The target is a HEPN domain-containing protein from Cyanophyceae.

Target sequence: MSSEIIDRIQKACDSLRAAQLLLGEGLPDFAMSRAYYTMFYVAEAFLISRDFRFSSHSATISAFGREFIKPKELPVEFHQFLLQAFQSRAIGDYGACGSIEIEEAQIHIERAQKFIDLANNYFQVEPDPDK

Starting minibinder sequence: SEEEEKIKKLIIKIFKIIVKILKEAKKEIKDPDVKKLFEDSIQLYEKLIEKLKKAPATKKFIKNARKAVELALEQLEFLGEVYEEELEKQ

Predicted structure:
Amino acid sequence: MSSEIIDRIQKACDSLRAAQLLLGEGLPDFAMSRAYYTMFYVAEAFLISRDFRFSSHSATISAFGREFIKPKELPVEFHQFLLQAFQSRAIGDYGACGSIEIEEAQIHIERAQKFIDLANNYFQVEPDPDK
Amino acid sequence: SEEEEKIKKLIIKIFKIIVKILKEAKKEIKDPDVKKLFEDSIQLYEKLIEKLKKAPATKKFIKNARKAVELALEQLEFLGEVYEEELEKQ
Repeated sequence: MSSEIIDRIQKACDSLRAAQLLLGEGLPDFAMSRAYYTMFYVAEAFLISRDFRFSSHSATISAFGREFIKPKELPVEFHQFLLQAFQSRAIGDYGACGSIEIEEAQIHIERAQKFIDLANNYFQVEPDPDK
Repeated sequence: SEEEEKIKKLIIKIFKIIVKILKEAKKEIKDPDVKKLFEDSIQLYEKLIEKLKKAPATKKFIKNARKAVELALEQLEFLGEVYEEELEKQ
């Protein structure tokens, strides 16, 4: 398995841990951002496995859907989770109105964990955050 | 500004149309797992509409909300493909 894929999965695991810590500290906007990056890094890992790399978030998300979701290689819900996290983060970044609720951030963290589980099963990799 | 408020109202209307399309499509879906996917998307966009209504219409807000519309239309395209495939199975 490519070192790039392992690197992306590790970044995803680190981001998920950060999201959980930030939520525990009462910082749901930051937690949600880290949950989004968890999902994004996993999507990148899948794309790298087919030699695809993109410079924009939109291109990465679109390609993930085209390469893995449309042919039904991965469940469609993962594309929806990634898009919803991106949209929630993008709207929340606008300031005065858009604080993310703790409950909303928790949902995205749970979905981010599902992305990690998906990647571990697909690549037969178990990242070790404690080692 | 008055122009930015008009654009904000248009963006909100676009999301309301997306919700309406998803609700009508959901009525035709018999598979409960696929129906749940549409239900989840409807709920997310309804929450986004409420956040947009409360947000001040700044230039930064409008720029980012336009990006959200573009991605929502991409998601709608994917959900449309799922919908068509499920209707073919039914």

All structures and outcomes here come from comparing computer predictions, not from measurements.

Problem: If we swap in D40N and Q75E, does the binder hold onto the target any differently?

Solution: Yes, it is predicted to hold on far better. On binder helix 2, N40 hydrogen-bonds to target Q80, which D40 only grazed. On helix 3, E75 still rests against target L83 and adds a hydrogen bond to target H79. The binder shifts, and its D31 and D33 form salt bridges with target K72. Neither change can claim sole credit, and both enter the baseline, the design the next step builds on.

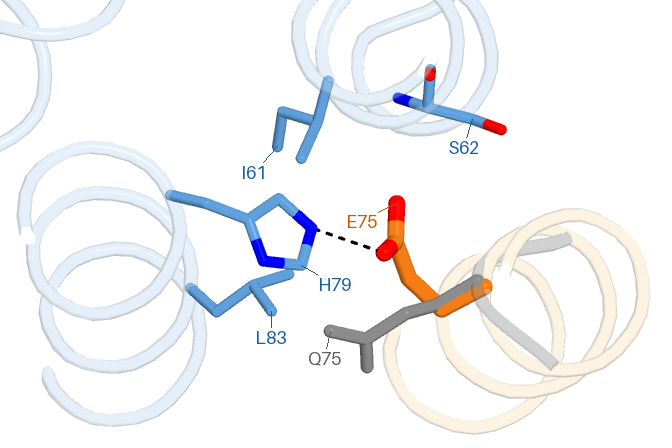
Q75E near target I61, S62, H79 and L83, with the old binder laid onto the new pose (old side chain gray, new orange, target residues blue). The close-ups each come from a single predicted structure, whose polar contacts are dashed; some don't hold up in repeat predictions, and the text doesn't count them.

Problem: Can you tell whether binding gets worse or better with L71V and E81Q?

Solution: Far worse, the prediction says. The shorter V71 keeps target S58 and F86 but no longer reaches I61 and L83. Neutral Q81 gives up the salt bridges to target R66 and K70, and the pose shifts. Either loss could be responsible, and the baseline stays.

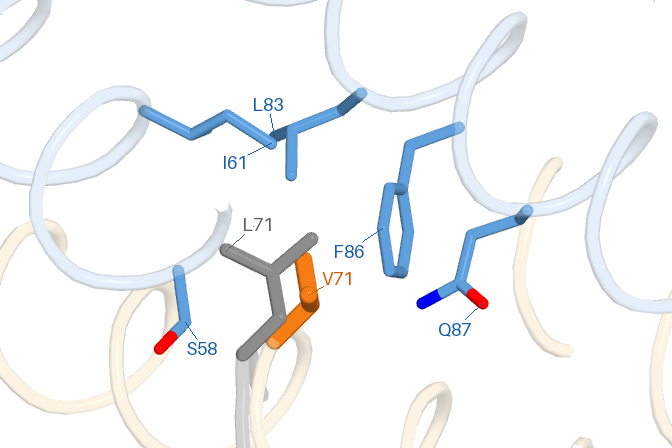
L71V among target S58, I61, L83, F86 and Q87.

Problem: Pick the word for binding with E74D and F78L: stronger or weaker?

Solution: Much weaker, as modelled. D74 gains a hydrogen bond to target S62, but L78 loses the ring's contacts with target G65 and R66. The binder also moves, breaking its salt bridges to target K72. Neither change is kept.

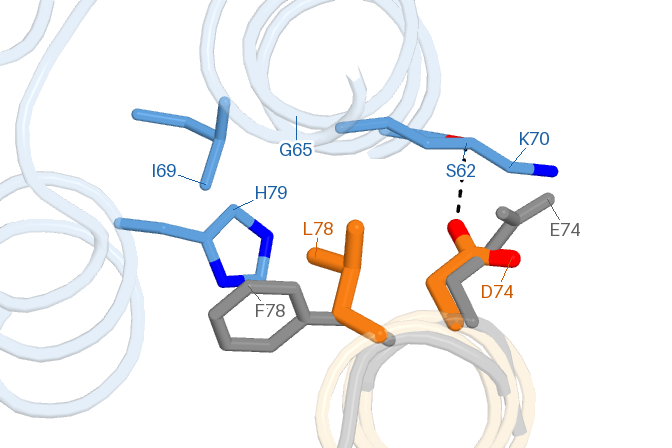
F78L and E74D near target S62, G65, K70 and H79, with the old binder laid onto the new pose.

Problem: Do L48V and E77D alter the binder's hold?

Solution: Yes, the predicted hold is far weaker, so both are dropped. V48 touches target Q87 and I91 just as leucine did, while binder position 77 goes from no steady contact to brushing target R66. The contacts do not explain so large a decline.

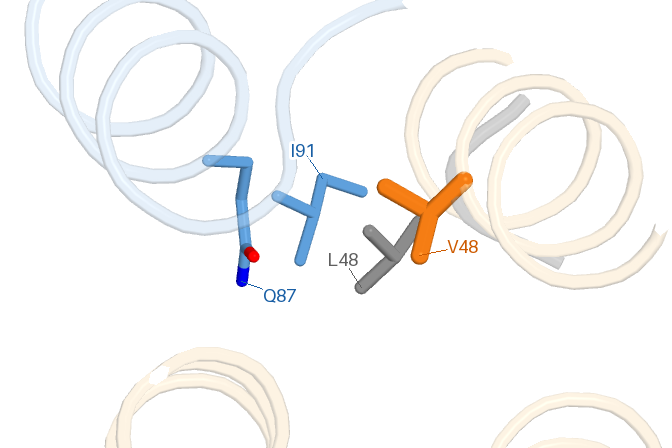
L48V beside target Q87 and I91.

Problem: Does binding get worse or better with F78I and E85D?

Solution: Most likely neither, by the prediction. The binder adopts a different pose: F78 lay against target G65, R66, K70 and H79, whereas I78 meets S58, I61, S62 and L83. D85 preserves the salt bridge to target K70. The new packing may compensate for the old, but the baseline stands.

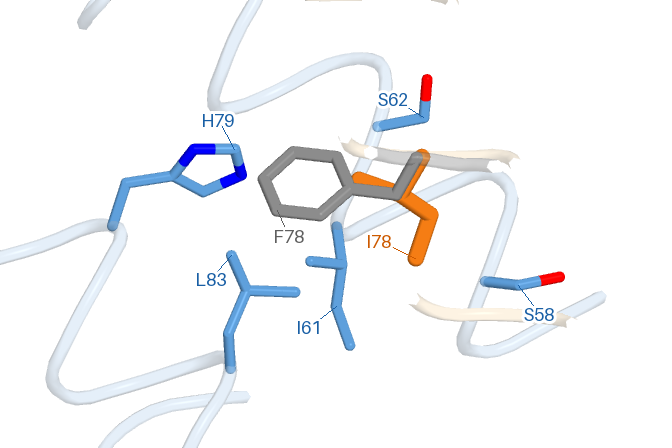
F78I near target S58, I61, S62, H79 and L83, with the old binder laid onto the new pose.

Problem: Which word fits binding with F61L: stronger or weaker?

Solution: Stronger, as computed. Both side chains lie against target I91, and no contact is gained or lost to explain the result. Flexible leucine may simply fit there more easily than a rigid ring. F61L joins the baseline.

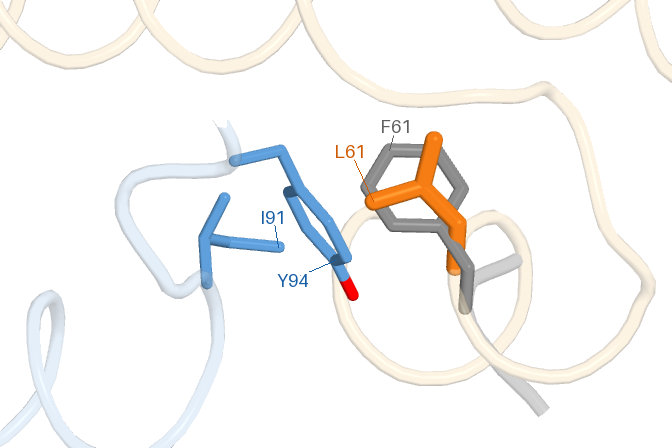
F61L beside target I91 and Y94.

Problem: If we swap in L48I and V82L, does the binder hold on differently?

Solution: Yes, it is predicted to lose much of its hold. L82 touches target K70 as valine did, but I48 loses target I91, as does binder L61. Isoleucine branches closer to the backbone than leucine, which may spoil this hydrophobic cluster. Both changes are set aside.

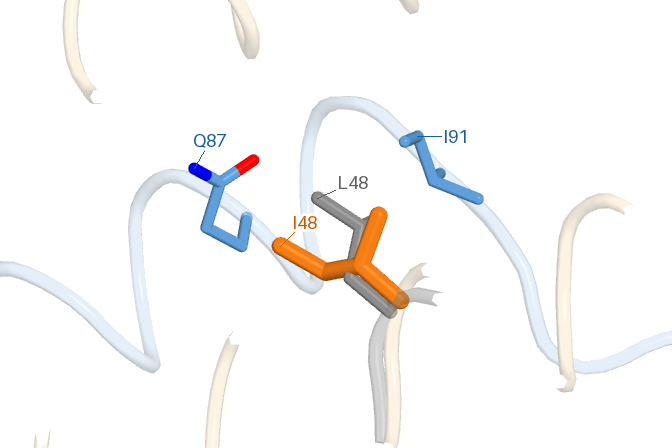
L48I beside target Q87 and I91.

Problem: Can you tell whether L48I with A68S makes binding worse or better?

Solution: Worse, in the prediction. Where alanine only skimmed target F86, S68 hydrogen-bonds to target Q87 and touches I91. Yet binder residues 48 and 61 again lose target I91, and binder E75 loses its hydrogen bond to target H79. The losses seem to outweigh the gains, and the baseline remains.

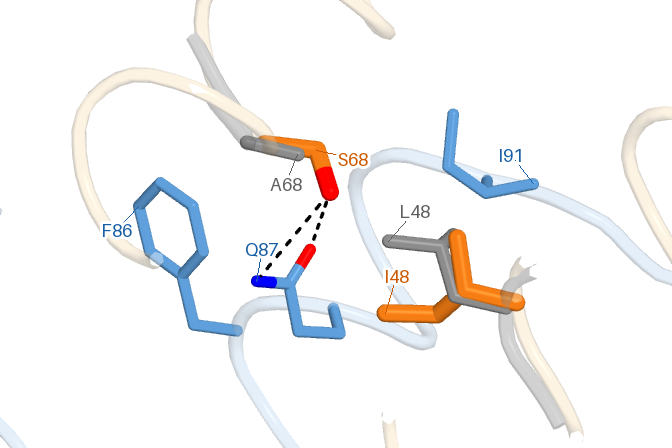
L48I and A68S near target F86, Q87 and I91.

Problem: Pick the word for binding with A68S alone: stronger or weaker?

Solution: Much weaker, as modelled. S68 again bonds to target Q87, while binder E75 loses its bond to target H79 and binder L61 trades target I91 for Y94. Making a new hydrogen bond may come at the expense of better contacts elsewhere. This step leaves the baseline as it is.

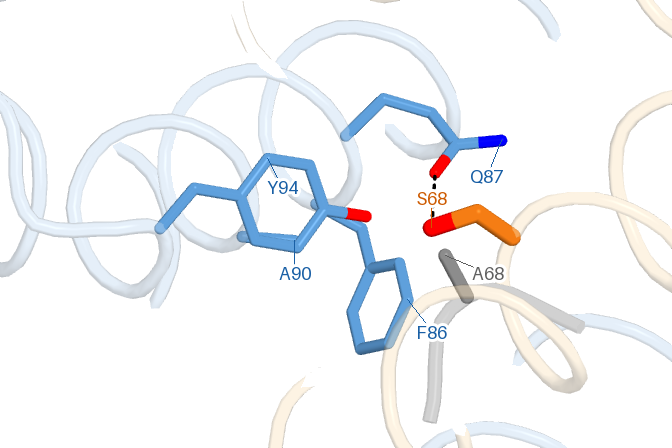
A68S near target F86, Q87, A90 and Y94.

Problem: Does E85F make any difference to the binder's hold?

Solution: Yes, the predicted hold falls sharply. Phenylalanine cannot replace glutamate's salt bridge to target K70 and only grazes target K72. The pose shifts, and binder D31 and D33 part from that lysine. An acid at position 85 probably helps anchor this end, so E85 stays.

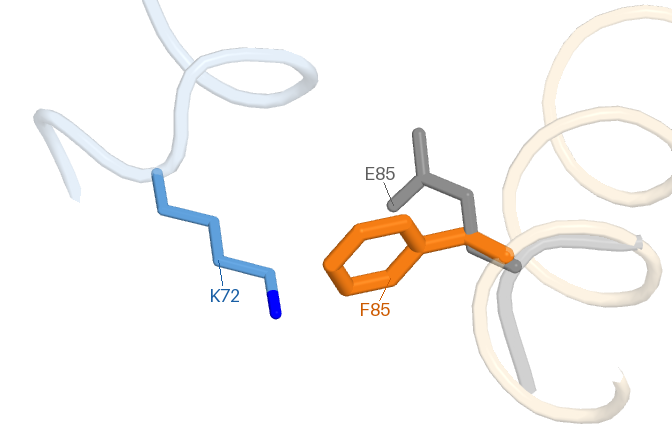
E85F near target K72, with the old binder laid onto the new pose.

Problem: Is binding worse or better with K67F?

Solution: Far worse, by the computation. The ring settles against target F86, which lysine hardly reached, but the binder shifts and loses its salt bridges to target K72. The local hydrophobic gain apparently cannot repay that loss, and the change is dropped.

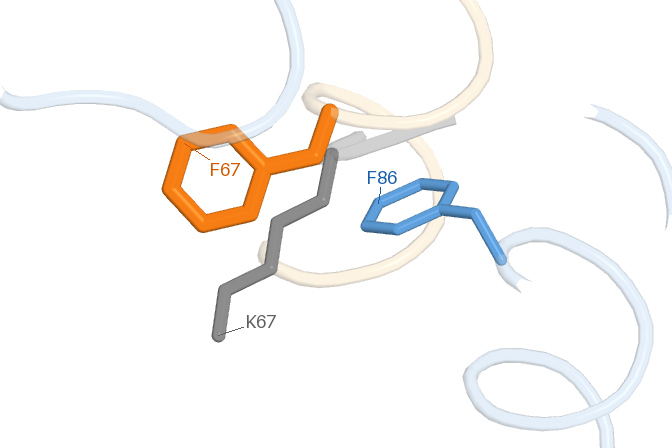
K67F beside target F86.

Problem: Stronger or weaker: which describes binding with D33Q and E75F?

Solution: Much weaker, as predicted. Q33 loses the salt bridge to target K72, as does binder D31 in the shifted pose. F75 lies against target H79 and L83 but cannot make glutamate's hydrogen bond. Removing either acid could be the cause, and neither change is kept.

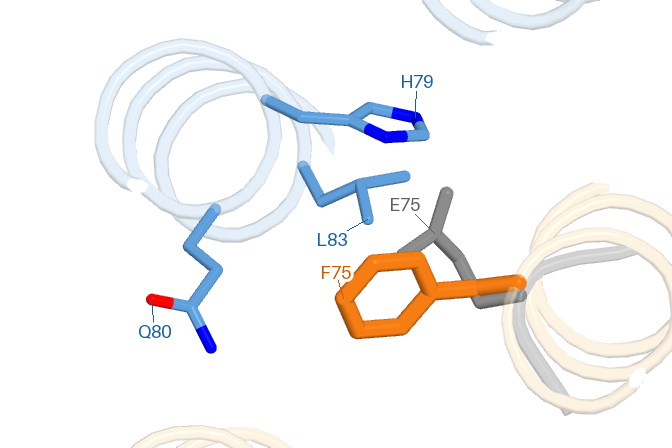
E75F near target H79, Q80 and L83, with the old binder laid onto the new pose.

Problem: If we swap in D31E and L52A, does the hold differ?

Solution: Yes, it is modelled as far weaker. E31, in a binder loop, keeps its charge yet loses target K72, hinting that length matters too. The small A52 no longer reaches target I91, and the pose shifts. The effects cannot be separated, and the baseline stays.

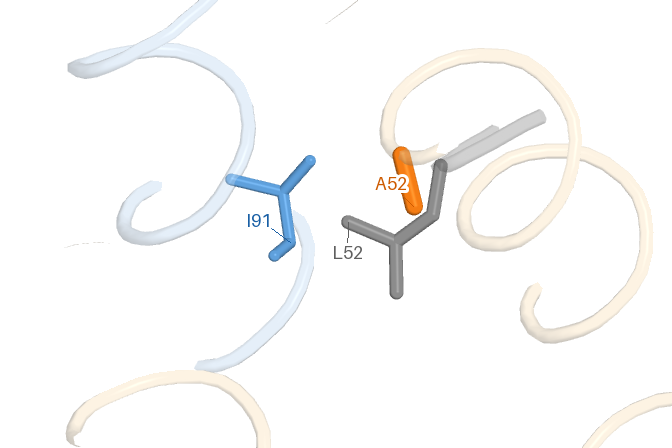
L52A beside target I91.

Problem: Can you tell whether binding gets worse or better with E70G and E75D?

Solution: Far worse, the prediction says, and both are discarded. The binder cannot be placed reliably, so there are no new contacts to read. Binder E70 only brushed target S58, but glycine may loosen its helix, and D75 may be too short to bond to target H79.

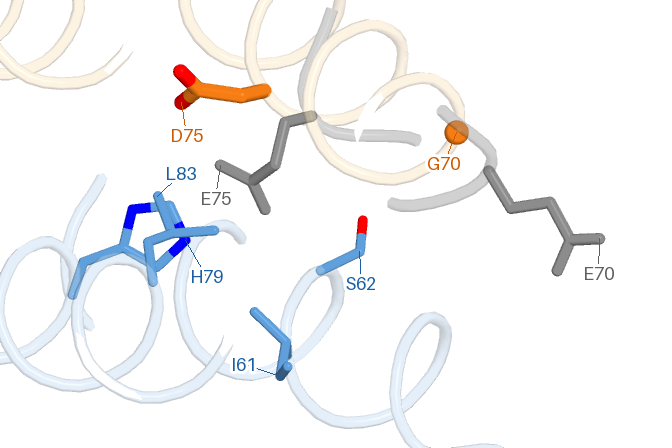
E75D and E70G, with target I61, S62, H79 and L83.

Problem: Pick the word for binding with E77Y and E85S: stronger or weaker?

Solution: Much weaker, as computed. Position 77, previously almost free of the target, now hydrogen-bonds to target K70, but S85 loses the salt bridge to that lysine. The binder shifts and its bridges to target K72 break, echoing E85F and suggesting that the missing charge matters. The baseline is unchanged.

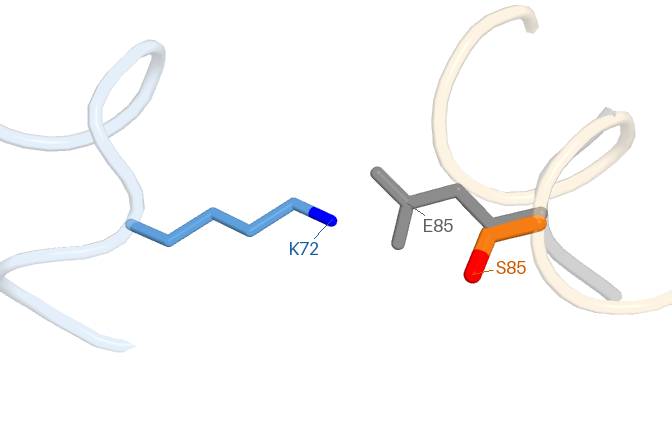
E85S near target K72, with the old binder laid onto the new pose.

Problem: With N40L and E74T, does the binder hold on any differently?

Solution: Yes, it is predicted to lose hold. L40 still touches target Q80, and T74 adds target S62 to its contact with S58, while binder L37 loses target H79. The contacts give no clear cause, though leucine may suit a polar glutamine less well than asparagine does. Neither change carries forward.

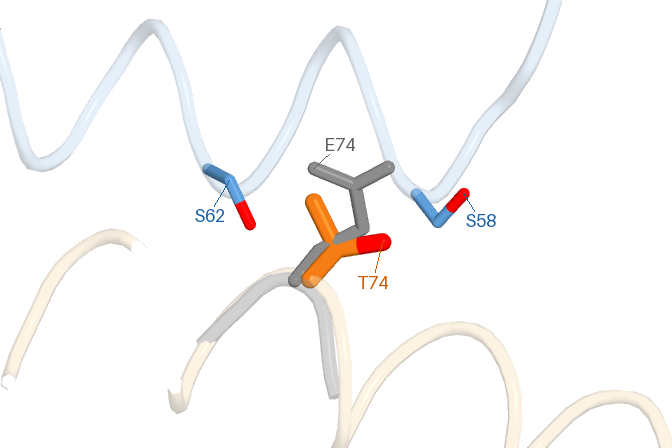
E74T beside target S58 and S62.

Problem: Does binding get worse or better with D31E and E81L?

Solution: Far worse, as modelled. E31 again misses target K72, and uncharged L81 forfeits the salt bridges to target R66 and K70. The pose shifts, plausibly because this positive patch is left short of partners. Both changes are dropped.

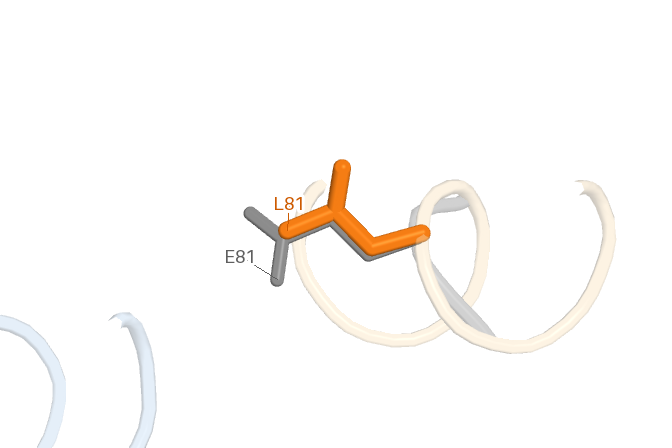
E81L, with the old binder laid onto the new pose and no target residue close enough to draw.

Problem: Which word fits binding with S41H and A68S: stronger or weaker?

Solution: Stronger, by the prediction. S41 had no steady partner, whereas the larger H41 reaches target L83. S68 now only skims target F86, A90 and I91, without bonding to Q87, and binder K54 gains a salt bridge to target D93. Since A68S alone does badly on the same baseline, H41 appears to make the difference, although it is untested without S68. Both enter the baseline.

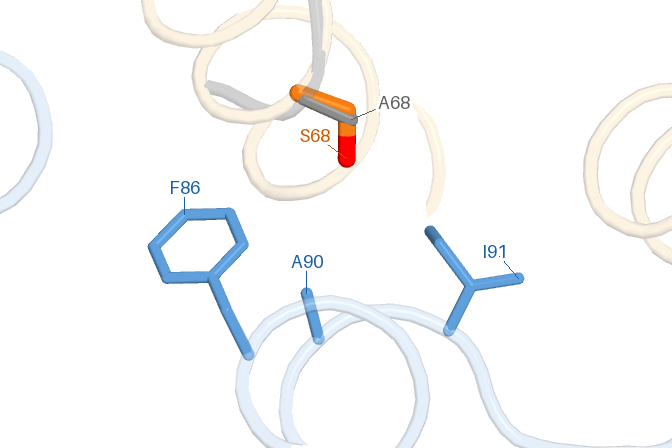
A68S near target F86, A90 and I91.

Problem: If we swap in L44F, does the binder hold on differently?

Solution: Yes, its predicted hold is far weaker. F44 keeps target L83 and Q87 but loses Q84. That modest difference hardly explains the decline, though the ring may be too bulky here. L44 stays.

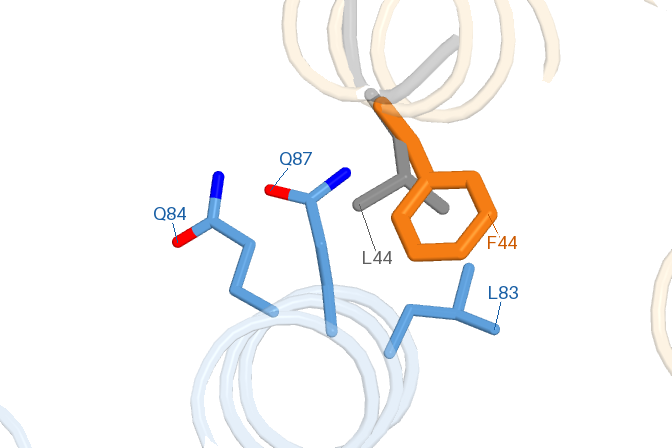
L44F beside target L83, Q84 and Q87.

The best design overall carries D40N, S41H, F61L, A68S and Q75E. It is predicted to bind far better than the start, with a confidently modelled interface.

Final sequence: SEEEEKIKKLIIKIFKIIVKILKEAKKEIKDPDVKKLFENHIQLYEKLIEKLKKAPATKKLIKNARKSVELALEELEFLGEVYEEELEKQ

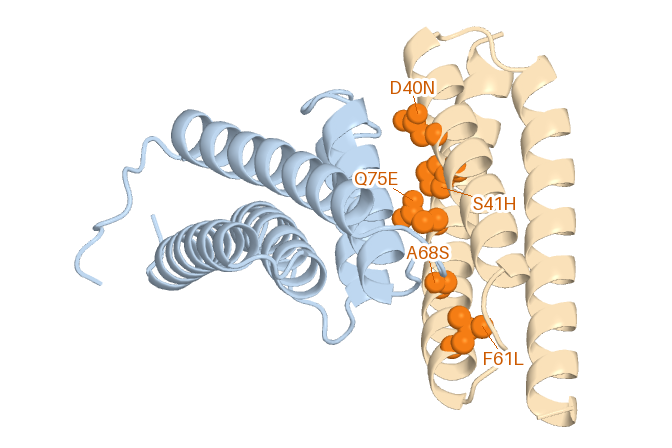
The final complex, with the target pale blue, the binder pale orange and side chains that differ from the start as orange spheres.

The predictions favor a binder that meets the target's positive patch with acids: D31 and D33 for target K72, E81 for target R66 and K70, and E85 for target K70. Every step that removes one of these charges fares far worse, although only E85F tests this alone.

They also favor closely fitted hydrophobic side chains. Leucine suits binder position 44 against target L83, Q84 and Q87, positions 48, 52 and 61 around target I91, and position 71 against target I61, L83 and F86. Binder F78 covers target G65, R66, K70 and H79, though a variant with isoleucine there does about as well in another pose. Among polar residues, the preferred design pairs binder E75 with target H79, binder N40 with target Q80, and binder H41 with target L83.

The predictions discourage phenylalanine at binder positions 44, 67 and 85 and serine at 68 without H41. On the weaker evidence of paired changes, they also discourage valine or isoleucine at 48, glutamate at 31 and replacing E75. Above all, they disfavor gaining a local contact at the price of the salt bridges to target K72 or the packing around target I91.